# Varying a helical minibinder against a Pseudomonas DUF3168 domain-containing protein

The target sequence: MIETHIAARLGALAGGHVYPEIAPPDAPVPRITWLGVGVATGWVLSGWDGSQDATLQVDAWAGNKLLALELANAVFEVMTRPGPGFTVGQAQRLPDDYESDTRLFRVSWEFMLQP

The starting 83-residue minibinder: LLKLLKKLHKIAQIIHAKAKKELRDAYKKVRRAIRKSKKSEKEKKKLLQKAWNEYARIKNALEAAFKPILAAYERIKAILESQ

A model of the two together, with the target as the first chain:
């Protein structure tokens, strides 16, 4: 399962504070969340007759932007390194964000995963 | 028949992903409302934990509901491919 390999790749970062999709409210900072995005769109799936690559969003969260940027750089390094389960064919930054209700900066990558 | 099976599998994946997104969006709305409320910080912390526990419970139930669908797809696919 590709999700197991994603968790393993990211697992040493942020002191192990890596969560699928949403972190619990008491999760330590800095932290990482990851989310599959390509599987969620029906028009992407309906345009294919067989198989497709997976698109993954990985978010680095921290209480200041420099720490979030540093964590995002570490995410890029571990995700683009050769390893089991998938390779990354493409990576691009998504717009930086600030989540006001948690008071956290978010720096995000979008990775195209290839089996 | 295999082509139809693959199409049904993709539809199930889309429904599953959409349900998870709607659950996440609903949780974020509740989280935001609690944080903007006039309740004490102690009461907010308690309510945030309750909201998280309910989100996690529903997410786990959603995953458990879709696991058998994937297993059935893989079993039927294997049967069709063995012919």
């Amino acid at each position: 399962m590709i999700e197991t390999h994603i968790a393993a790749r990211l697992g040493a970062l942020a002191g192990g504070h890596v969560y699928p999709e949403i972190a619990p409210p008491d999760a330590p900072v800095p932290r990482i969340t990851w989310l599959g995005v390509g599987v969620a769109t029906g028009w992407v799936l309906s345009g294919w007759d067989g198989s497709q690559d997976a698109t993954l969003q990985v978010d680095a969260w921290a209480g200041n932007k420099l720490l979030a940027l540093e964590l995002a750089n570490a995410v890029f390094e571990v995700m683009t390194r050769p390893g089991p389960g998938f390779t990354v064919g493409q990576a691009q930054r998504l717009p930086d964000d600030y989540e006001s209700d948690t008071r956290l900066f978010r720096v995000s990558w979008e990775f195209m995963l290839q089996p | 028949l295999l082509k139809l099976l693959k199409k049904l599998h993709k539809i199930a994946q889309i429904i599953h992903a959409k349900a998870k997104k709607e659950l996440r969006d609903a949780y974020k709305k509740v989280r935001r409302a609690i944080r903007k409320s006039k309740k004490s910080e102690k009461e907010k912390k308690k309510l945030l934990q309750k909201a998280w526990n309910e989100y996690a419970r529903i997410k786990n139930a959603l995953e458990a509901a879709f696991k058998p669908i994937l297993a059935a797809y893989e079993r039927i696919k294997a049967i069709l491919e063995s012919q």

The target site is mostly loops. One presents Glu21 beside a nonpolar stretch from Ile22 to Pro25, another runs from Gly42 to Asp49, and Glu99 and Asp101 form an acidic patch. The binder positions we discuss lie on helix 1 (9 to 35) and helix 2 (48 to 77). Every structure and change in binding here is computed, not measured.

## Round 1: Lys18 to Asn, Arg35 to Asn

How would these two helix 1 mutations change engagement with the target? They are predicted to strengthen it.

Position 35 trades a salt bridge with target Asp101 for a hydrogen bond, keeping its bond to that residue's backbone. Position 18 makes no steady contact either way. The pose shifts, bringing binder Leu48 against target Pro25. Neither mutation can take sole credit, and both enter our reference, the best design so far.

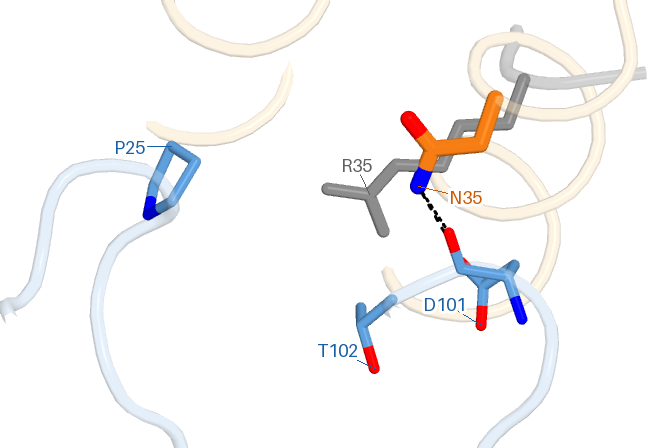
Arg35 to Asn near target Pro25, Asp101 and Thr102, with the old side chain gray, the new one orange and target residues blue. The close-ups each come from a single predicted structure, whose polar contacts are dashed; a bond that most other predictions lack is treated as absent in the text.

## Round 2: Ile14 to Ser, Arg31 to His

Would this pair help or hurt the interaction? Hurt, badly, the prediction says.

In the reference, Ile14 rests on target Gly42, and Arg31 forms salt bridges with target Glu99 and Asp101. The variant cannot be placed reliably, but shorter, mostly neutral histidine is unlikely to hold both acids.

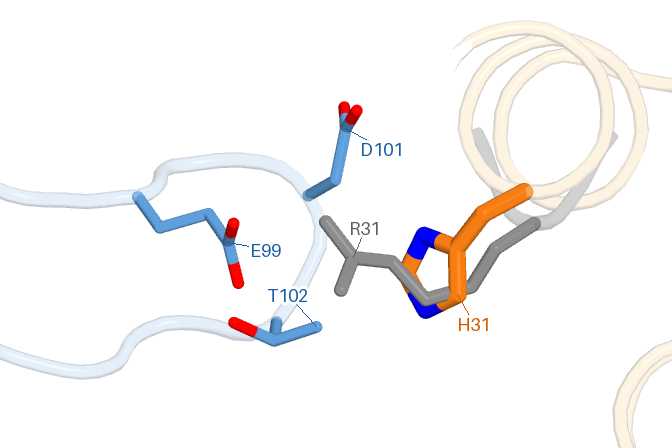
Arg31 to His beside target Glu99, Asp101 and Thr102.

## Round 3: Trp52 to Ile, Tyr55 to Leu

Would a variant without these helix 2 rings be preferred? No, the reference is predicted to bind better.

Trp52 covers target Ile22 through Pro25, whereas isoleucine reaches only Pro25. Position 55 loses its faint contact with target Glu21 and Ile22. A broad ring probably suits this nonpolar stretch better.

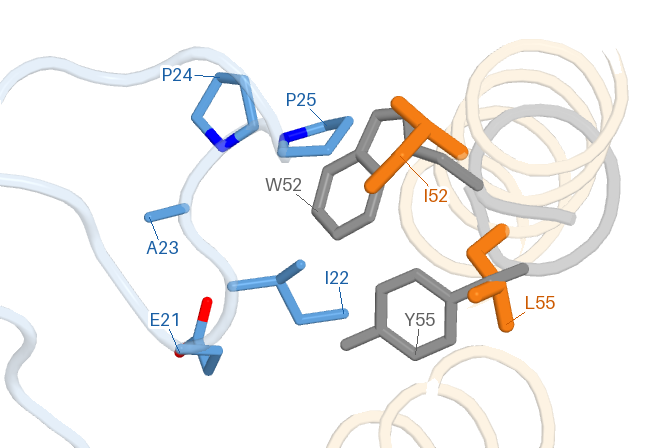
Trp52 to Ile and Tyr55 to Leu along target Glu21 through Pro25.

## Round 4: Arg24 to Ile, Asn35 to His

Is their effect on affinity positive, negative or null? Negative, as computed.

Ile24 touches target Glu21 but cannot replace arginine's salt bridge there. His35 keeps the bond to target Asp101's backbone but loses the one to its side chain. Either loss could matter.

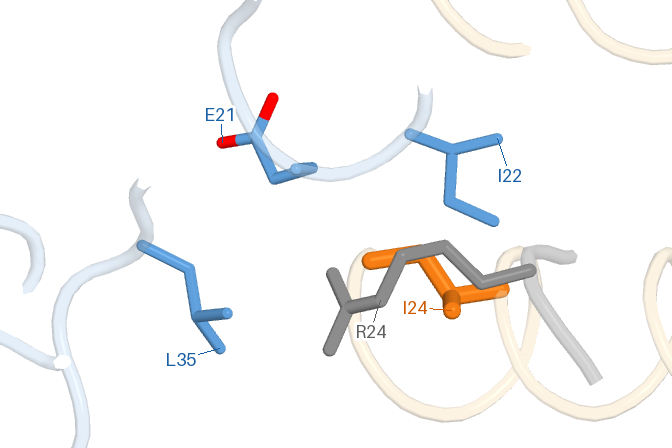
Arg24 to Ile near target Glu21, Ile22 and Leu35.

## Round 5: Asn35 to Tyr, Trp52 to Gln

How would these mutations alter engagement? They weaken it sharply in the prediction.

No dependable pose emerges. Tyrosine may crowd target Asp101, and polar glutamine probably covers the target's Pro24 and Pro25 less well than tryptophan.

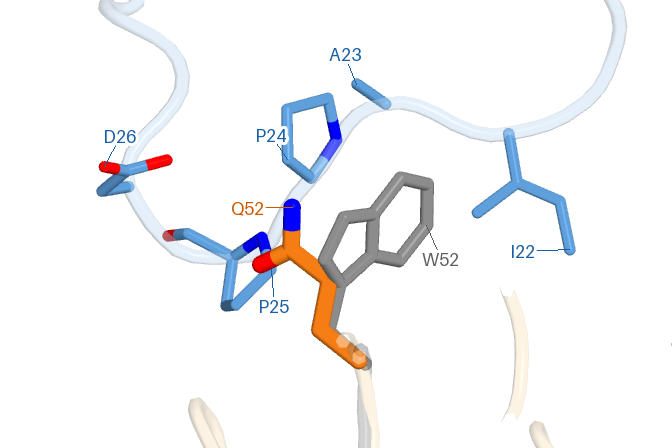
Trp52 to Gln, overlaid on the reference pose, along target Ile22 through Asp26.

## Round 6: Arg31 to Ala, Leu70 to Val

Would trimming both side chains help or hurt? It greatly hurts predicted binding.

Ala31 loses both salt bridges to the target's acidic patch, and a new one from binder Arg32 to target Asp101 does not compensate. Position 70 has no steady contact before or after, so Arg31's loss is the likelier cause.

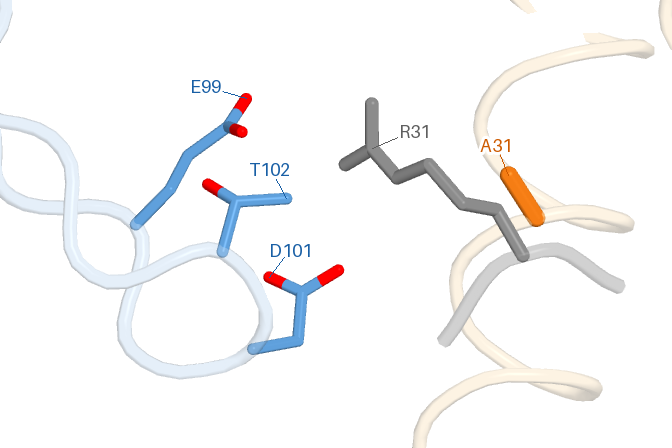
Arg31 to Ala facing target Glu99, Asp101 and Thr102.

## Round 7: Asn35 to Leu, Trp52 to Leu

Would the double leucine variant be preferred? No, the reference is expected to bind far better.

The binder sits differently. Its position 35 loses the hydrogen bonds to target Asp101, and position 52 leaves the proline loop for target Leu35, Gly36 and Val37. Hydrophobicity alone apparently cannot preserve the fit.

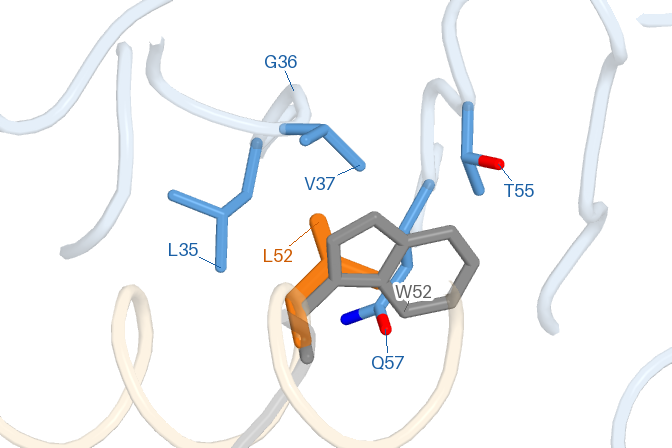
Trp52 to Leu near target Leu35, Gly36 and Val37, with the reference overlaid on the variant's pose.

## Round 8: Lys20 to Arg, Arg32 to Glu

Is this pair's effect on affinity positive, negative or null? About null, by prediction.

Arg20 preserves the salt bridge with target Glu21. Glu32 still lies against target Asp101 despite their like charges, which suggests some tolerance at position 32. The reference stays.

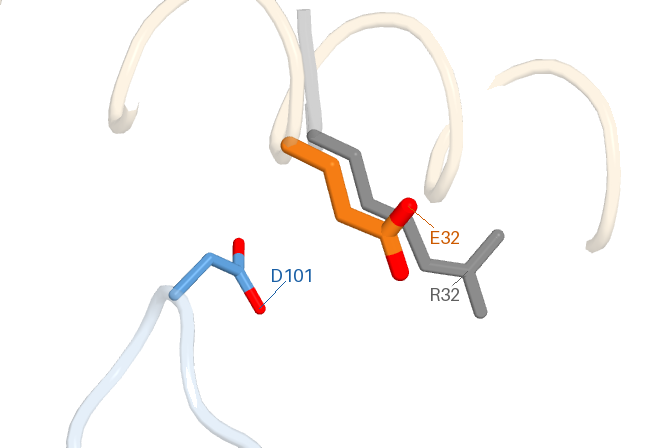
Arg32 to Glu beside target Asp101.

## Round 9: Gln13 to Lys, Arg32 to Thr

What would these helix 1 mutations do to engagement? They are modelled to weaken it.

Position 13 lets go of target Val44. Thr32 gains a hydrogen bond to target Asp101, but binder Asn35 loses one there, along with its packing, so the trade may be unfavorable.

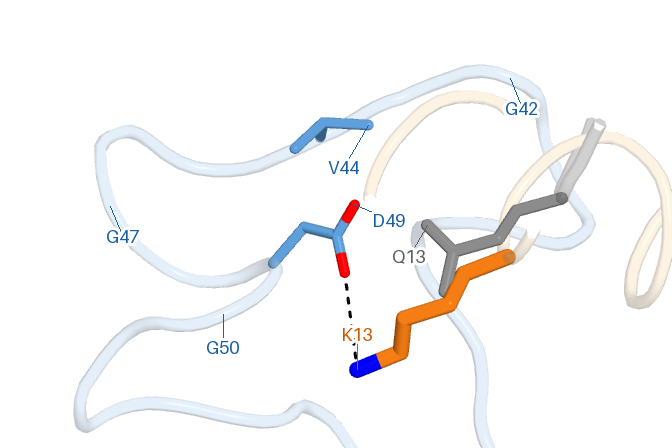
Gln13 to Lys near target Gly42, Val44 and Gly47.

## Round 10: Arg32 to Lys, Asn35 to Arg

Would these basic residues help or hurt? Neither, really, in the prediction.

Lys32 still leans on target Asp101, and Arg35 recovers its original salt bridge there. Elsewhere, binder Lys28 gains a bridge to target Glu99 while contacts with target Gly42 and Val44 disappear. Gains and losses may cancel, and we keep the reference.

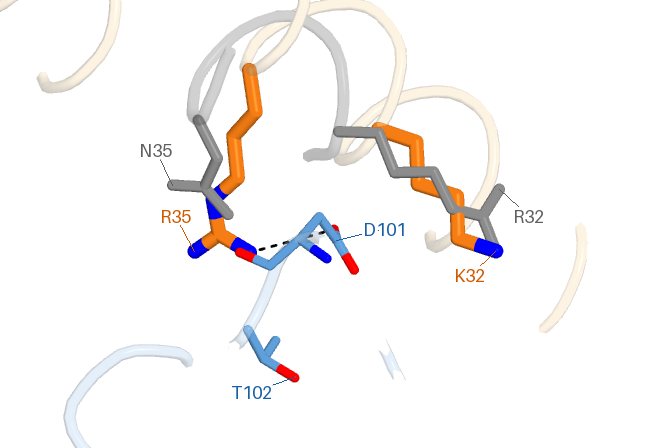
Asn35 to Arg and Arg32 to Lys beside target Asp101 and Thr102.

## Round 11: Arg31 to Val, Leu70 to Phe

Would this variant be preferred? No, the reference has far better predicted binding.

The variant's placement is uncertain, but valine cannot form salt bridges with target Glu99 and Asp101. That loss could mask any effect at position 70, where leucine has no steady contact.

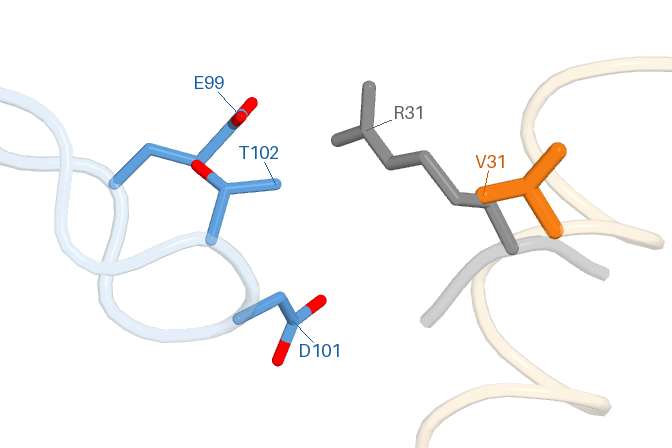
Arg31 to Val near target Glu99, Asp101 and Thr102.

## Round 12: Arg24 to Trp, Lys77 to His

Is the effect of these rings positive, negative or null? Strongly negative for computed affinity.

Arg24 pairs with target Glu21 and lies against Ile22, while Lys77 only grazes target Asp49. Without a trustworthy pose, we can only suspect the lost charge and added bulk at position 24.

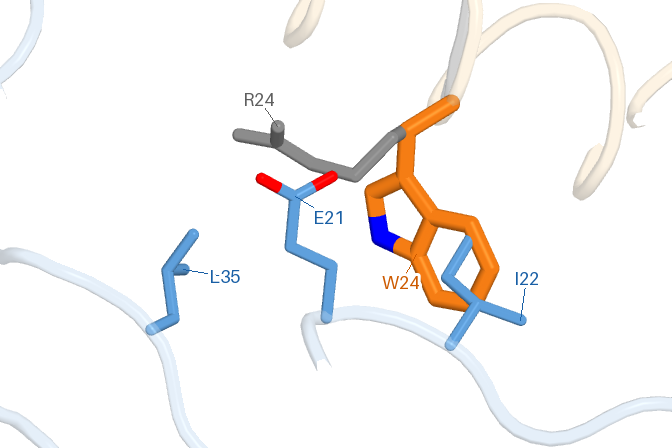
Arg24 to Trp, overlaid on the reference pose, near target Glu21, Ile22 and Leu35.

## Round 13: Glu63 to Asp, Glu74 to Leu

How would replacing two helix 2 glutamates change engagement? It is predicted to strengthen it.

Neither position steadily touches the target, before or after. Elsewhere, binder Arg24 gains packing against target Leu35, while binder Lys59 loses its bridge to target Glu21. The contacts offer no clear explanation. This variant becomes the reference.

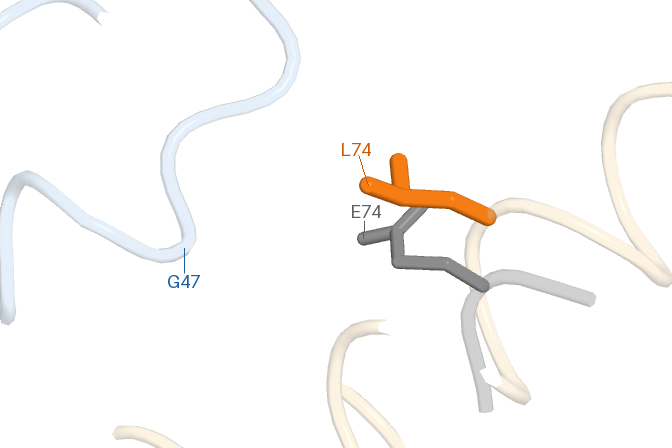
Glu74 to Leu with target Gly47.

## Round 14: Asn35 to Arg, Lys77 to Tyr

Would these mutations help or hurt? They hurt modelled binding.

Arg35 keeps the bond to target Asp101's backbone but loses the side-chain hydrogen bond, and this time no salt bridge replaces it. Tyr77 gives up a marginal contact with target Asp49. Both may contribute.

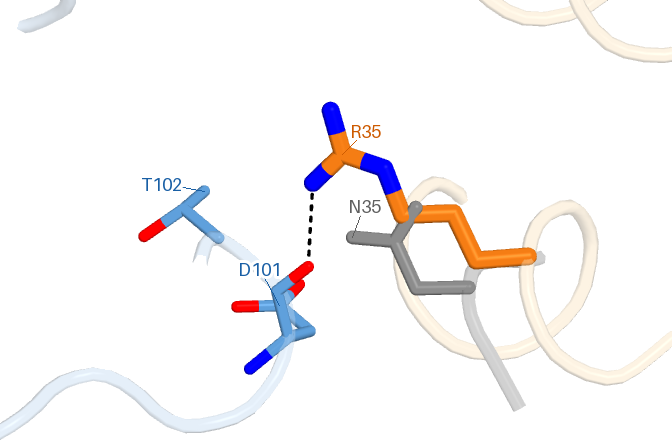
Asn35 to Arg beside target Asp101 and Thr102.

## Round 15: Lys28 to Ser, Arg32 to Pro

Would this version of helix 1 be preferred? No, the reference is computed to bind much better.

Lys28 only brushes target Ile22, and Arg32 rests on target Asp101. The variant finds no reliable pose. Since variants with glutamate or lysine at 32 hold level, proline's tendency to break helices is a plausible cause.

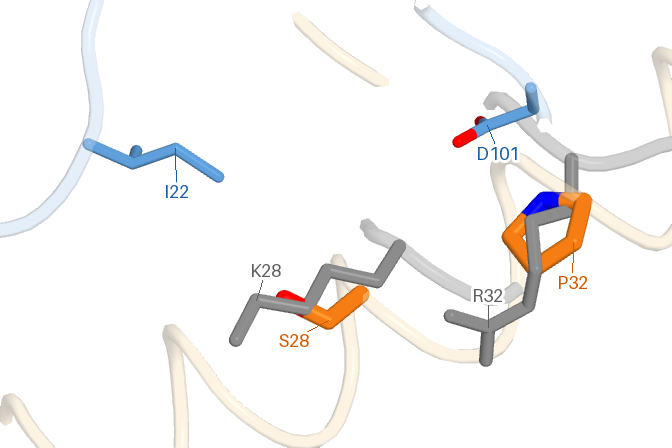
Arg32 to Pro and Lys28 to Ser with target Ile22 and Asp101.

## Round 16: Leu23 to Asn, Leu70 to Phe

Is replacing these leucines positive, negative or null for affinity? Positive, the prediction says.

Position 23 makes no steady contact either way. Leu70 by now touches target Gly47, and phenylalanine extends that packing to Ser46. Binder His9, Lys10 and Gln13 gain contacts along the same loop. The ring may help seat this loop, though it is not tested alone. Both mutations join the reference.

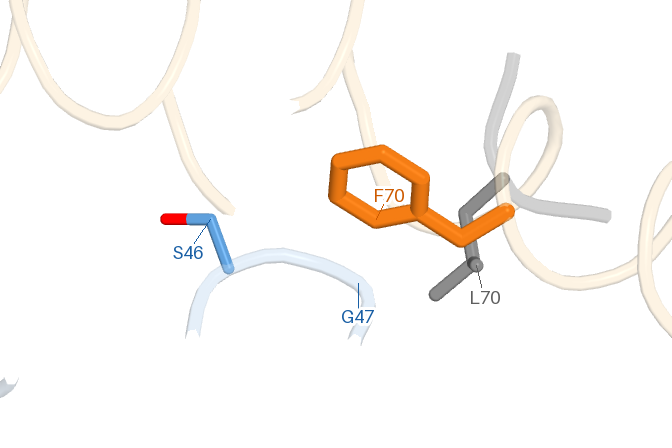
Leu70 to Phe beside target Ser46 and Gly47.

## Round 17: Arg31 to Tyr, Lys77 to Glu

How would exchanging these basic residues affect engagement? It is expected to weaken it.

Tyr31 merely skims the target's acidic patch. Lys77 forms a salt bridge with target Asp49 in this reference, and glutamate loses it. Both changes point to the value of complementary charge.

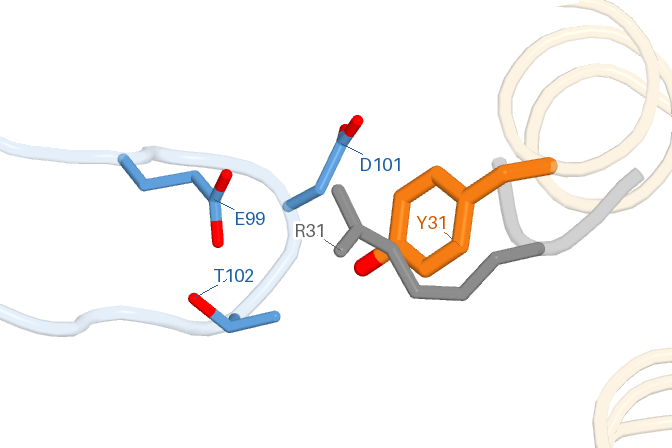
Arg31 to Tyr facing target Glu99, Asp101 and Thr102.

## Round 18: Tyr27 to Glu, Phe70 to Ile

Would replacing one ring on each helix help or hurt? Hurt, as modelled.

Glu27 still touches target Ile22, and Ile70 still meets target Ser46 and Gly47. However, binder Lys10 and His16 lose hydrogen bonds to target Gly42 and Ser46. Isoleucine may support that loop less well, and a charge may suit nonpolar Ile22 poorly.

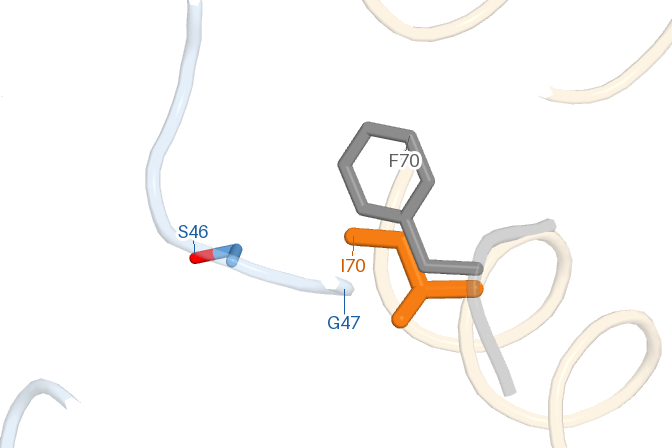
Phe70 to Ile beside target Ser46 and Gly47.

## Round 19: His9 to Leu, Arg31 to Tyr

Would this combination be preferred? No, the reference is predicted to bind better.

Leu9 cannot make histidine's hydrogen bond to the backbone of target Gly47, and Tyr31 again forfeits both salt bridges. New packing by binder Phe66 on target Ser46 and Gly47 apparently falls short of compensating.

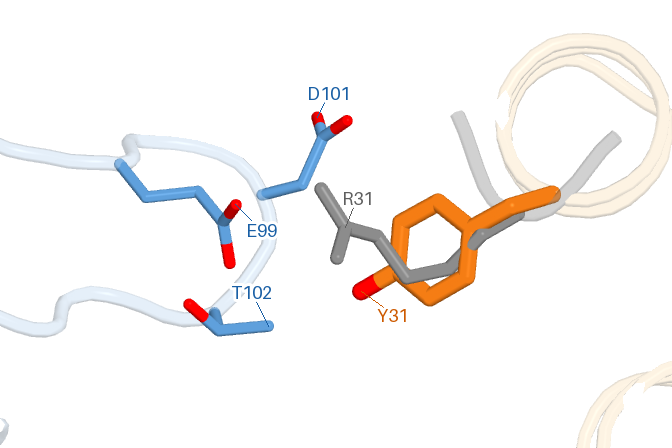
Arg31 to Tyr near target Glu99, Asp101 and Thr102.

## What this target wants

The best design comes from round 16 and is predicted to bind far better than the start. It carries Lys18 to Asn, Leu23 to Asn, Arg35 to Asn, Glu63 to Asp, Leu70 to Phe and Glu74 to Leu.

Its sequence: LLKLLKKLHKIAQIIHANAKKENRDAYKKVRRAINKSKKSEKEKKKLLQKAWNEYARIKNALDAAFKPIFAAYLRIKAILESQ

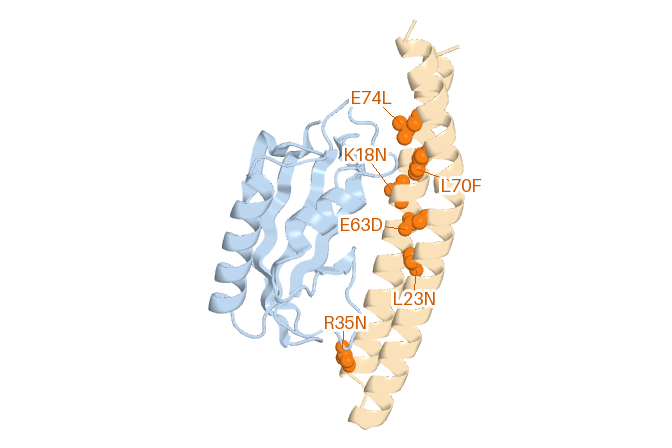
The whole final complex, with the target pale blue, the binder pale orange and side chains that differ from the start as orange spheres.

Mutations come in pairs here, so individual roles are inferred. The predictions favor long, positive side chains facing the target's acids: binder Arg31 at Glu99 and Asp101, binder Lys20 and Arg24 at Glu21, and binder Lys77 at Asp49. At binder position 35, they favor a donor such as asparagine that holds both the backbone and side chain of target Asp101.

They also favor aromatic rings against the loops: binder Trp52 over target Ala23 through Pro25, Tyr27 and Tyr55 on target Ile22, and Phe70 on target Ser46 and Gly47. Binder His9, Lys10, Gln13 and His16 add hydrogen bonds along that last loop.

The predictions argue against replacing binder Arg31, Arg24 or Trp52, since every variant that does so fares worse, and against placing proline within helix 1.